# Mutations in an antibody Fv directed at NSE2

The binder covered a stretch of helix and the neighbouring loops on the E3 SUMO-protein ligase NSE2 from Neognathae. This surface mixed hydrophobic side chains, notably isoleucines, with polar and charged ones. Structures and effects on binding were a computer model's presumably reasonable estimates, and none was measured.

Target sequence: MEIVLFPIIVRPQSDSNDNDNIEQIDEDIAVTQSQMNFICPITQEEMKKPVRNKVCGHSYEEDAILKIIQTRKQQKKKVRCPKIGCSHDDVKGSDLVPDEALKRAIDSQNKQSWSTL

Starting Fv: VH: EVQLQESGPSLVKPSQTLSLTCSVTGDSISNNRHSWIRKFPGNKLEYMGYITQDGDTYYHPSLKSRISITRDTSKNQHYLQLSSVTTEDTATYYCANVFGKYWGEGTLVTVSA VL: DIVLTQSPATLSVTPGDSVSLSCRASQSVVFLLHWYQQKSHESPRLLIKYINELISGIPSRFSGSGSGTDFTLSINSVETEDFGMYFCQQTLDFLATFGGGTKLEIK

The predicted pose of the binder on its target:
């Protein structure tokens, strides 16, 4: 039973996932999730299938980063993390895992816009 | 819908600093990266740089020593400063959302003695 | 730096002609290649993103194709409103770059 109450989620009450104290933020998990960027640094669009790089912690749209990795491999070039400011310069497909927390946050936001009417 | 509008002087003297404002409506400037792009006489476009959702900046290497892009999120505005201008900086200056998905109307800036 | 080279620099046509505009990248831009139109006294407008995705509201006579380093913007049956400048743009690098443009003008 995983009902997350937002307008903008900040510590759903009952089942807070234990990493945050309540802050005074309207309708939000925004303080803990304000650091979650739903926008892919490659496409600048909201991610649909986010994957996280285990080395630097940044997330990308899966199809976009895999195409870049494949193309750069054929050119014998390393792939630097597309997040500006990140120093990681050797992104590999084997370092990418589904970002389930980010996916759930994105899906929750999209469902919530209807529910909060 | 997102709308962008540039404002600032149309004439700047050599060695001075060019300062432009981009005013944005229809979306918060904290939601996307915001860019400055200029078009030279002869129809060449140059991507000057941008400011990200997090406030980080990235600049064209040839401009890096002279350019500053900043923002004021409470006014929903971002700003371009280009110091030590020369006549070669004469161009139409555009602000743009993201990579150029939405553009302002552009403002011609002439650098002339 | 990724350099985009557009050809021809100028293309003179009669309304009703079909045309193709070329953009060549100095290295692969994967899929991150976009096309803009700029008419006289207007701001640039995005026509096509990601090689071939037509932007909503753009007439279907515009299309894009290509892969890797070679890309084409096609206009089937040019209309008088289509004359102006066309630019390709890559967004693979941290700093996007534009091609030098093709001027489409009436013959």
């Amino acid at each position: 039973m995983e009902i997350v109450l937002f307008p903008i989620i900040v510590r759903p009450q009952s089942d807070s996932n234990d990493n945050d104290n309540i802050e005074q933020i309207d309708e939000d998990i925004a303080v803990t999730q304000s650091q979650m960027n739903f926008i892919c640094p490659i496409t600048q669009e909201e991610m649909k299938k986010p994957v996280r790089n285990k080395v630097c912690g940044h997330s990308y749209e899966e199809d976009a980063i895999l195409k870049i990795i494949q193309t750069r491999k054929q050119q014998k070039k390393k792939v630097r993390c597309p997040k500006i400011g990140c120093s990681h310069d050797d992104v590999k497909g084997s370092d990418l895992v589904p970002d389930e927390a980010l996916k759930r946050a994105i899906d929750s936001q999209n469902k919530q816009s209807w529910s909060t009417l | 819908e997102v709308q962008l509008q540039e404002s600032g002087p149309s004439l700047v003297k050599p060695s001075q600093t060019l300062s432009l404002t981009c005013s944005v409506t229809g979306d918060s400037i904290s939601n996307n990266r915001h860019s400055w792009i200029r078009k030279f006489p002869g129809n060449k476009l140059e991507y000057m740089g941008y400011i990200t959702q997090d406030g980080d900046t990235y600049y064209h290497p040839s401009l890096k020593s002279r350019i500053s892009i900043t923002r004021d999120t409470s006014k929903n505005q971002h700003y371009l400063q280009l110091s030590s201008v020369t006549t070669e900086d004469t161009a139409t200056y555009y602000c743009a959302n993201v990579f150029g998905k939405y553009w302002g109307e552009g403002t011609l800036v002439t650098v002339s003695a | 730096d990724i350099v985009l080279t557009q050809s021809p620099a100028t293309l003179s046509v009669t309304p009703g002609d079909s045309v193709s505009l070329s953009c060549r990248a100095s290295q692969s831009v994967v899929f991150l290649l976009h096309w803009y139109q700029q008419k006289s006294h207007e701001s640039p407008r995005l026509l096509i993103k990601y090689i071939n995705e037509l932007i909503s509201g753009i007439p279907s006579r515009f299309s894009g194709s290509g892969s890797g380093t070679d890309f084409t913007l096609s206009i089937n049956s040019v209309e008088t409103e289509d004359f102006g400048m066309y630019f390709c743009q890559q967004t693979l690098d941290f700093l996007a770059t534009f091609g030098g443009g093709t001027k489409l003008e009436i013959k």

Numbering is sequential along each chain, with no antibody scheme applied. Binder residues are marked heavy or light. Each mutant was built on and compared with the parent sequence, the best design up to that point.

## Light Y50N

Light Y50, in CDR-L2, packed on target T43 and E45 and hydrogen-bonded to E45 and the T43 backbone. Incorporating Y50N was predicted to boost affinity, and this mutant became the parent sequence. The asparagine made no steady target contact, and the pose shifted. The contacts did not explain the gain.

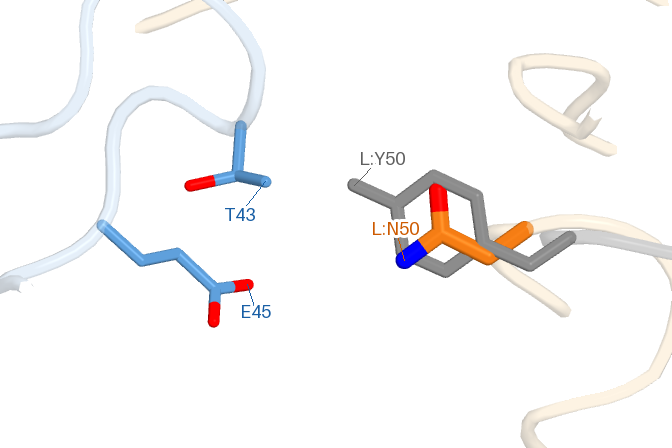
Light Y50N beside target T43 and E45, with the old side chain gray, the new one orange and target residues blue. The close-ups each come from a single predicted structure, whose polar contacts are dashed; the text follows the consensus of the predictions, so the two can differ.

## Light F94Y

Light F94, in CDR-L3, lay against the target loop at R80, P82, K83 and I84. With F94Y, the predicted consequence was that binding held, so the parent sequence stayed. In a shifted pose, tyrosine kept that packing and added hydrogen bonds to the backbone of target C81 and K83. These may only have repaid the cost of taking its hydroxyl out of water.

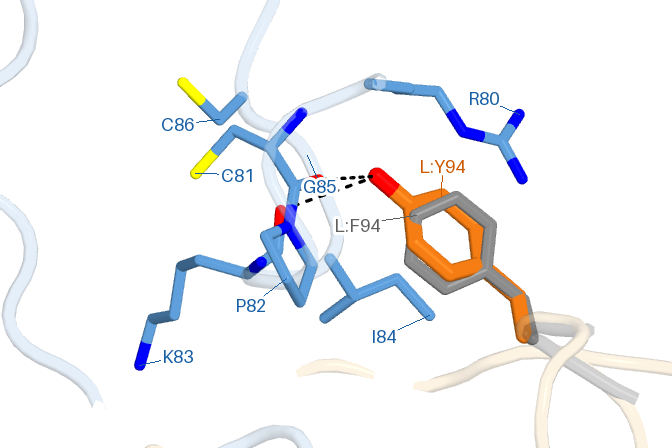
Light F94Y with the target loop from R80 to C86.

## Heavy V98G and light N50Y/L92F

Heavy V98 (CDR-H3) packed on target Q44, light L92 (CDR-L3) packed on target I68, and light N50 had no steady partner. If these mutations were made, the model suggested, binding would probably be about unchanged. They were not kept.

Heavy G98 only grazed Q44, light Y50 regained its packing and backbone hydrogen bond at target T43, and light F92 stayed on I68. As the pose moved, heavy Q53 met target N37 and light D93 formed a salt bridge with target R80. Gains and losses may have cancelled.

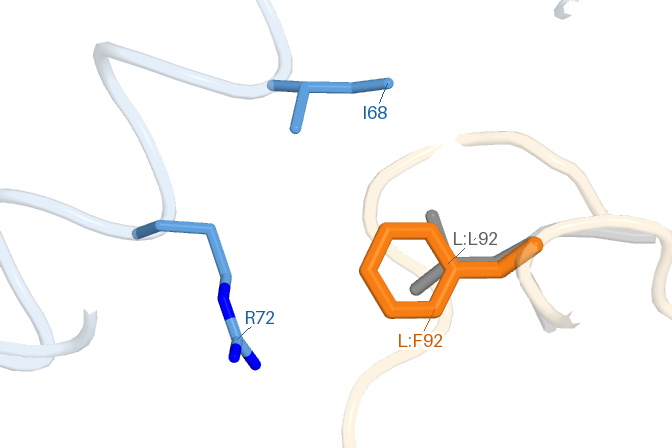
Light L92F with target I68 and R72.

## Heavy Y50D/D56Q/Y58D

In CDR-H2, heavy Y50 and Y58 both packed on target I84, which heavy D56 just brushed. Once Y50D/D56Q/Y58D was made, the binder was expected to grip far more loosely than the parent sequence. It could not be placed reliably on the target. Small, charged aspartates were probably poor substitutes for rings covering an isoleucine, though no mutation was isolated.

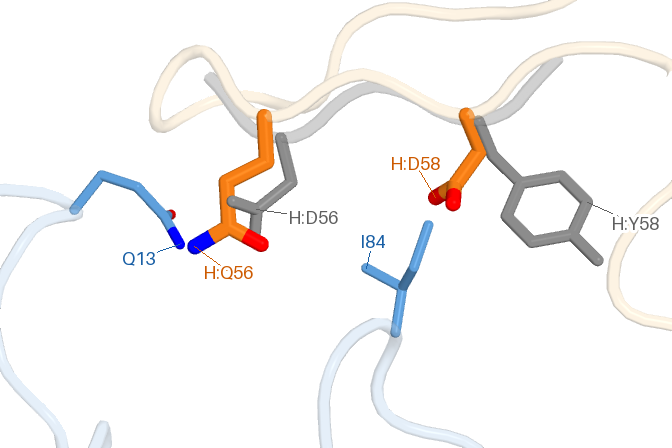
Heavy D56Q/Y58D laid onto the parent's pose, with target Q13 and I84.

## Heavy R33I/Y50F and light F94L

Heavy R33 (CDR-H1) rested on target Q44, heavy Y50 on target I84, and light F94 on the loop around target P82. Set against the parent sequence, this mutant was predicted to bind far more weakly. Its position on the target was uncertain, so contacts offered no explanation. Any of the three mutations could have been responsible.

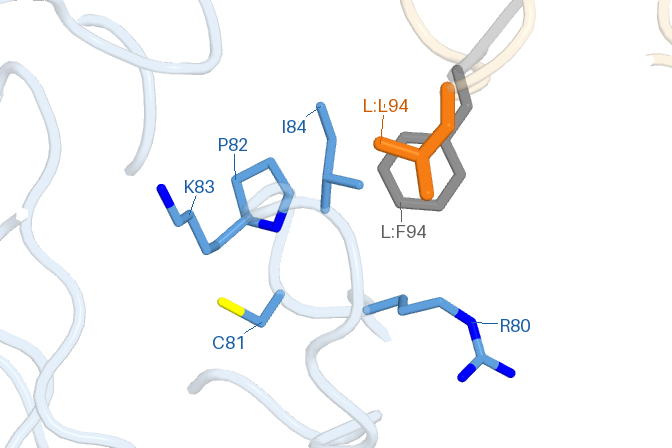
Light F94L with target R80, C81, P82, K83 and I84.

## Heavy R33Y

Here heavy R33, which packed on target Q44, was changed alone. The binder bearing R33Y engaged the modelled target less tightly than the parent sequence did. Tyrosine touched target I39 as well as Q44, and heavy Q53 reached target N37 and I39, but the pose shifted and heavy V98 lost its packing on Q44. A flexible, polar arginine may have suited this glutamine's surroundings better than a rigid ring.

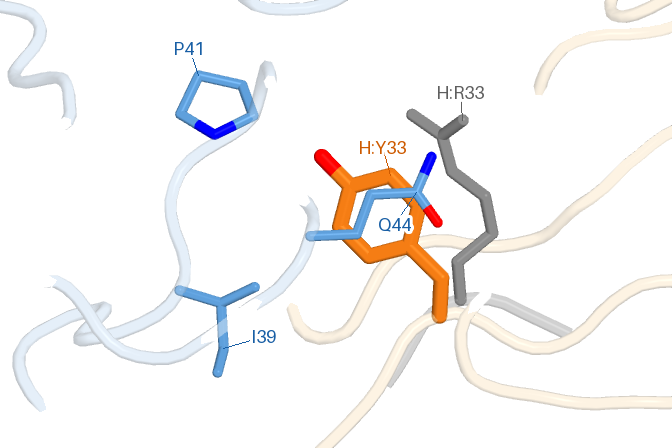
Heavy R33Y with target I39, P41 and Q44.

## Heavy Y58I and light F31L/L32F

Heavy Y58 packed on target I84. In CDR-L1, light F31 lay on target A64 and K67 in the helix, and light L32 on target I42. Incorporating the three mutations was predicted to reduce affinity sharply.

In the altered pose, heavy I58 still met I84, light L31 kept K67 but lost A64, and light F32 touched both I42 and target I68. All three remained hydrophobic, which suggested that shape mattered as well.

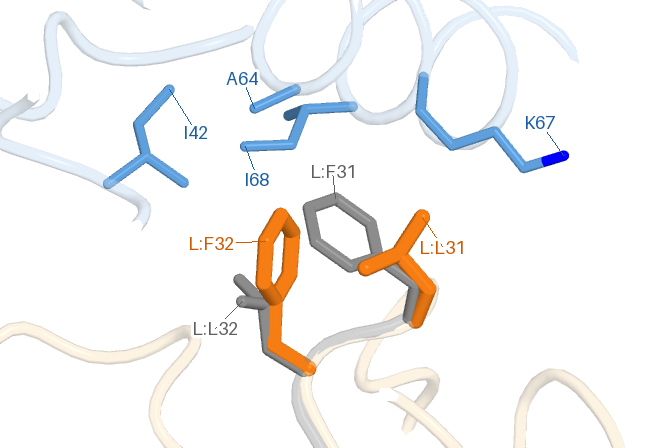
Light F31L/L32F with target I42, A64, K67 and I68.

## Light F31H

Light F31 spanned target A64 and K67. The computed consequence of F31H was that binding worsened greatly, and no dependable pose emerged. Histidine's smaller, more polar ring was probably a poor cover for the alanine methyl and the lysine's hydrocarbon stem. This single mutation also made light F31L a plausible contributor to the preceding loss.

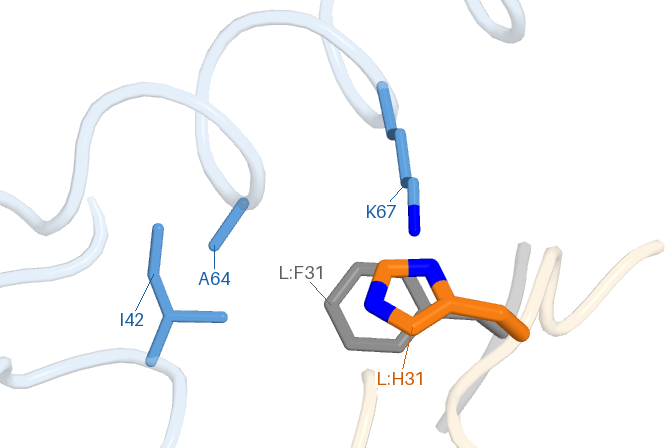
Light F31H laid onto the parent's pose, with target I42, A64 and K67.

## Heavy T52A/Y58D/Y102N

Heavy T52 (CDR-H2) skimmed target I84, heavy Y58 packed on it, and heavy Y102 (CDR-H3) had no steady target contact. If T52A/Y58D/Y102N were made, binding would probably be severely compromised, according to the model, which could not settle on a pose. Every mutant lacking heavy Y58 had fared much worse. That pointed to a need for its ring at I84, although other mutations always came with the change.

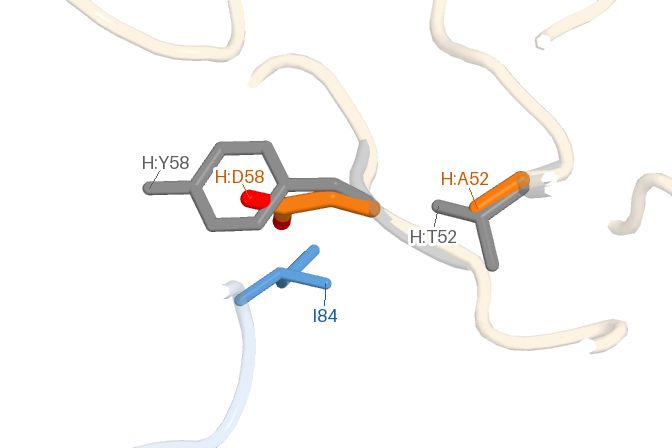
Heavy T52A/Y58D laid onto the parent's pose, with target I84.

## Heavy G55V

Heavy G55, in CDR-H2, made no lasting contact with the target. Once G55V was made, the binder was expected to grip about as tightly as the parent sequence, which was retained. The pose shifted, but valine found no steady partner either, so the position presumably contributed little.

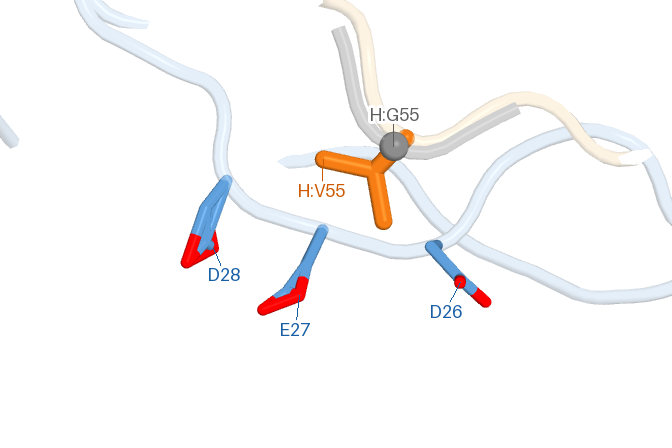
Heavy G55V with target D26, E27 and D28, the parent laid onto the mutant's pose.

## Heavy V98G/F99I and light A96Y

Heavy V98 and F99, in CDR-H3, both packed on target Q44, while light A96, in CDR-L3, had no steady target contact. Compared with the parent sequence, this mutant was predicted to bind more tightly. It became the new parent, carrying light Y50N forward too.

The pose moved, with heavy G98 leaving Q44, heavy I99 packing on it and light Y96 touching it lightly. Trimming the heavy loop while enlarging a light side chain may have improved the fit around the glutamine, but no single mutation could be credited.

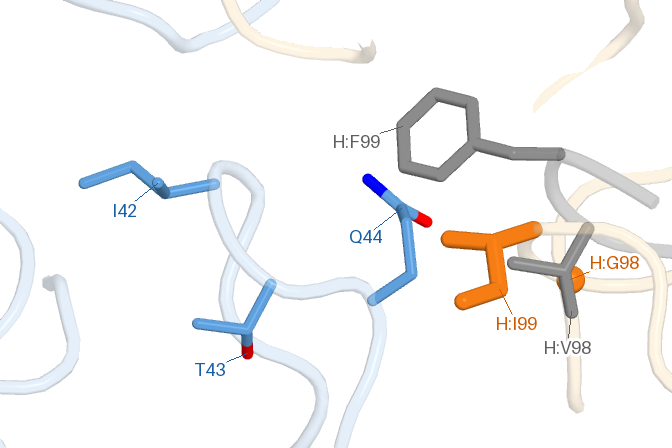
Heavy V98G/F99I with target I42, T43 and Q44.

## Light L92F

Light L92 sat against target I68. The binder bearing L92F was predicted to engage the target about as tightly as the parent sequence, and was not adopted. Phenylalanine kept I68 and extended to target R72. Either hydrophobic side chain apparently served, and reaching an arginine that was probably exposed added little.

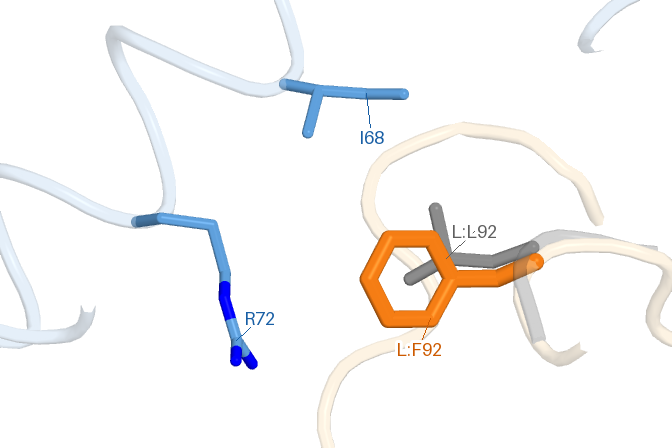
Light L92F with target I68 and R72.

## Heavy D54T and light S28Q/F94I

Heavy D54 (CDR-H2) formed a salt bridge with target K83, and light S28 (CDR-L1) grazed target T71 and Q75. Light F94 covered target R80, P82, K83 and I84. Incorporating these mutations was predicted to lower affinity.

With the pose shifted, heavy T54 had no steady contact, light Q28 packed on Q75, and light I94 retained only I84. Losing the charge pair, the ring's broad coverage or both probably outweighed the added contact.

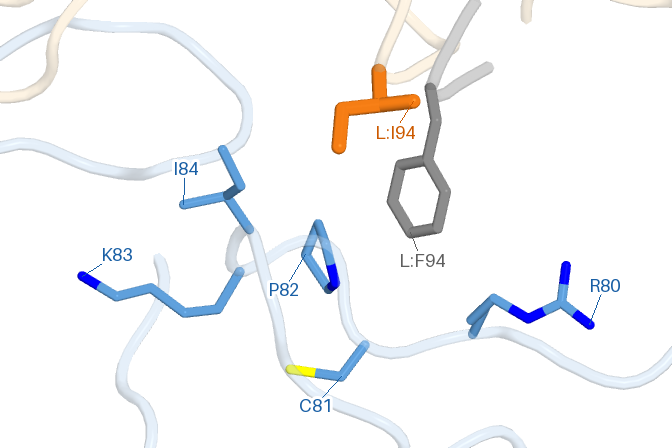
Light F94I with target R80, C81, P82, K83 and I84.

## Heavy R33Y and light L92F/F94L

Heavy R33 packed on target Q44, light L92 on target I68, and light F94 along the loop around target P82. The predicted result of changing all three was that binding worsened.

Heavy Y33 touched target I39 and Q44, light F92 touched I68 and target R72, and light L94 merely skimmed target R80, P82 and I84. In the shifted pose, heavy D54 packed on and hydrogen-bonded to target N37, and heavy I99 gained a backbone hydrogen bond to Q44. These additions evidently fell short. Heavy R33Y had been unfavorable alone, and the thinner packing at light 94 may have contributed.

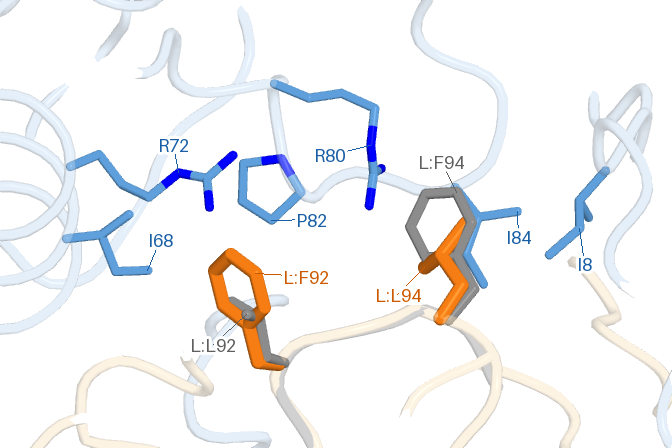
Light L92F/F94L with target I8, I68, R72, R80, P82 and I84, the parent laid onto the mutant's pose.

## Light N50Y

Light N50 had no steady target contact, and N50Y restored the starting residue. If it were made, predicted binding would probably be about the same, so the parent sequence stood. Tyrosine again packed on target T43 and E45 and hydrogen-bonded to the T43 backbone. These contacts seemed dispensable, and asparagine's earlier advantage may have depended on the surrounding sequence.

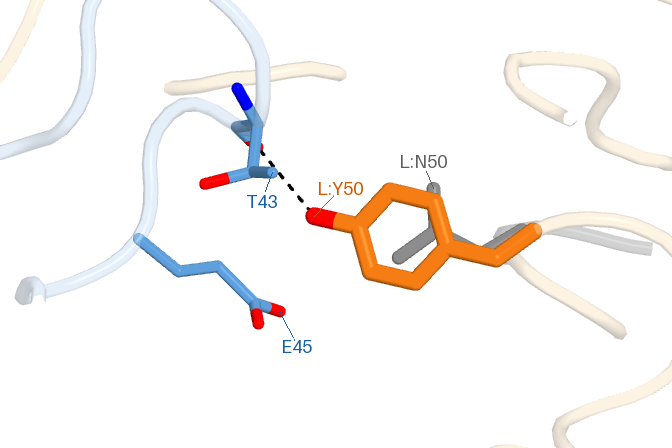
Light N50Y with target T43 and E45.

## The final design

The best design carried heavy V98G/F99I and light Y50N/A96Y. It was predicted to bind better than the starting Fv, with a confidently modelled interface.

Final sequence: VH: EVQLQESGPSLVKPSQTLSLTCSVTGDSISNNRHSWIRKFPGNKLEYMGYITQDGDTYYHPSLKSRISITRDTSKNQHYLQLSSVTTEDTATYYCANGIGKYWGEGTLVTVSA VL: DIVLTQSPATLSVTPGDSVSLSCRASQSVVFLLHWYQQKSHESPRLLIKNINELISGIPSRFSGSGSGTDFTLSINSVETEDFGMYFCQQTLDFLYTFGGGTKLEIK

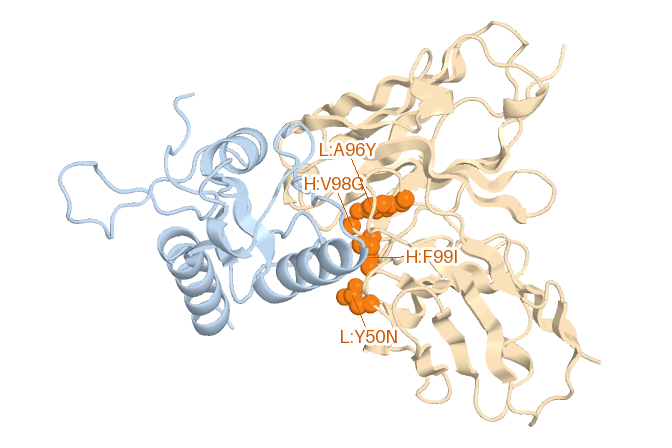
The final complex, with the target pale blue, the binder pale orange and side chains that differ from the start as orange spheres.

## What the predictions favored against NSE2

On the target helix, the predictions favored phenylalanine at light 31 over A64 and K67, and leucine or phenylalanine at light 92 on I68. Light V30 added packing on target K67, I68 and T71, and light L32 covered target I42.

The target loop from R80 to I84 appeared to want aromatic rings: phenylalanine or tyrosine at light 94, and tyrosines at heavy 50 and 58, although the evidence against alternatives came from combined mutations. Salt bridges joined heavy D54 to target K83 and light K49 to target E45, the latter never tested. Around target Q44, the preferred arrangement was heavy R33 with the heavy G98/I99 and light Y96 combination. Light 50 needed no target contact.

The predictions argued against histidine at light 31, tyrosine at heavy 33, and combinations that put aspartate or aliphatic side chains in place of the rings around target I84. Extra contacts alone were a poor guide to predicted affinity.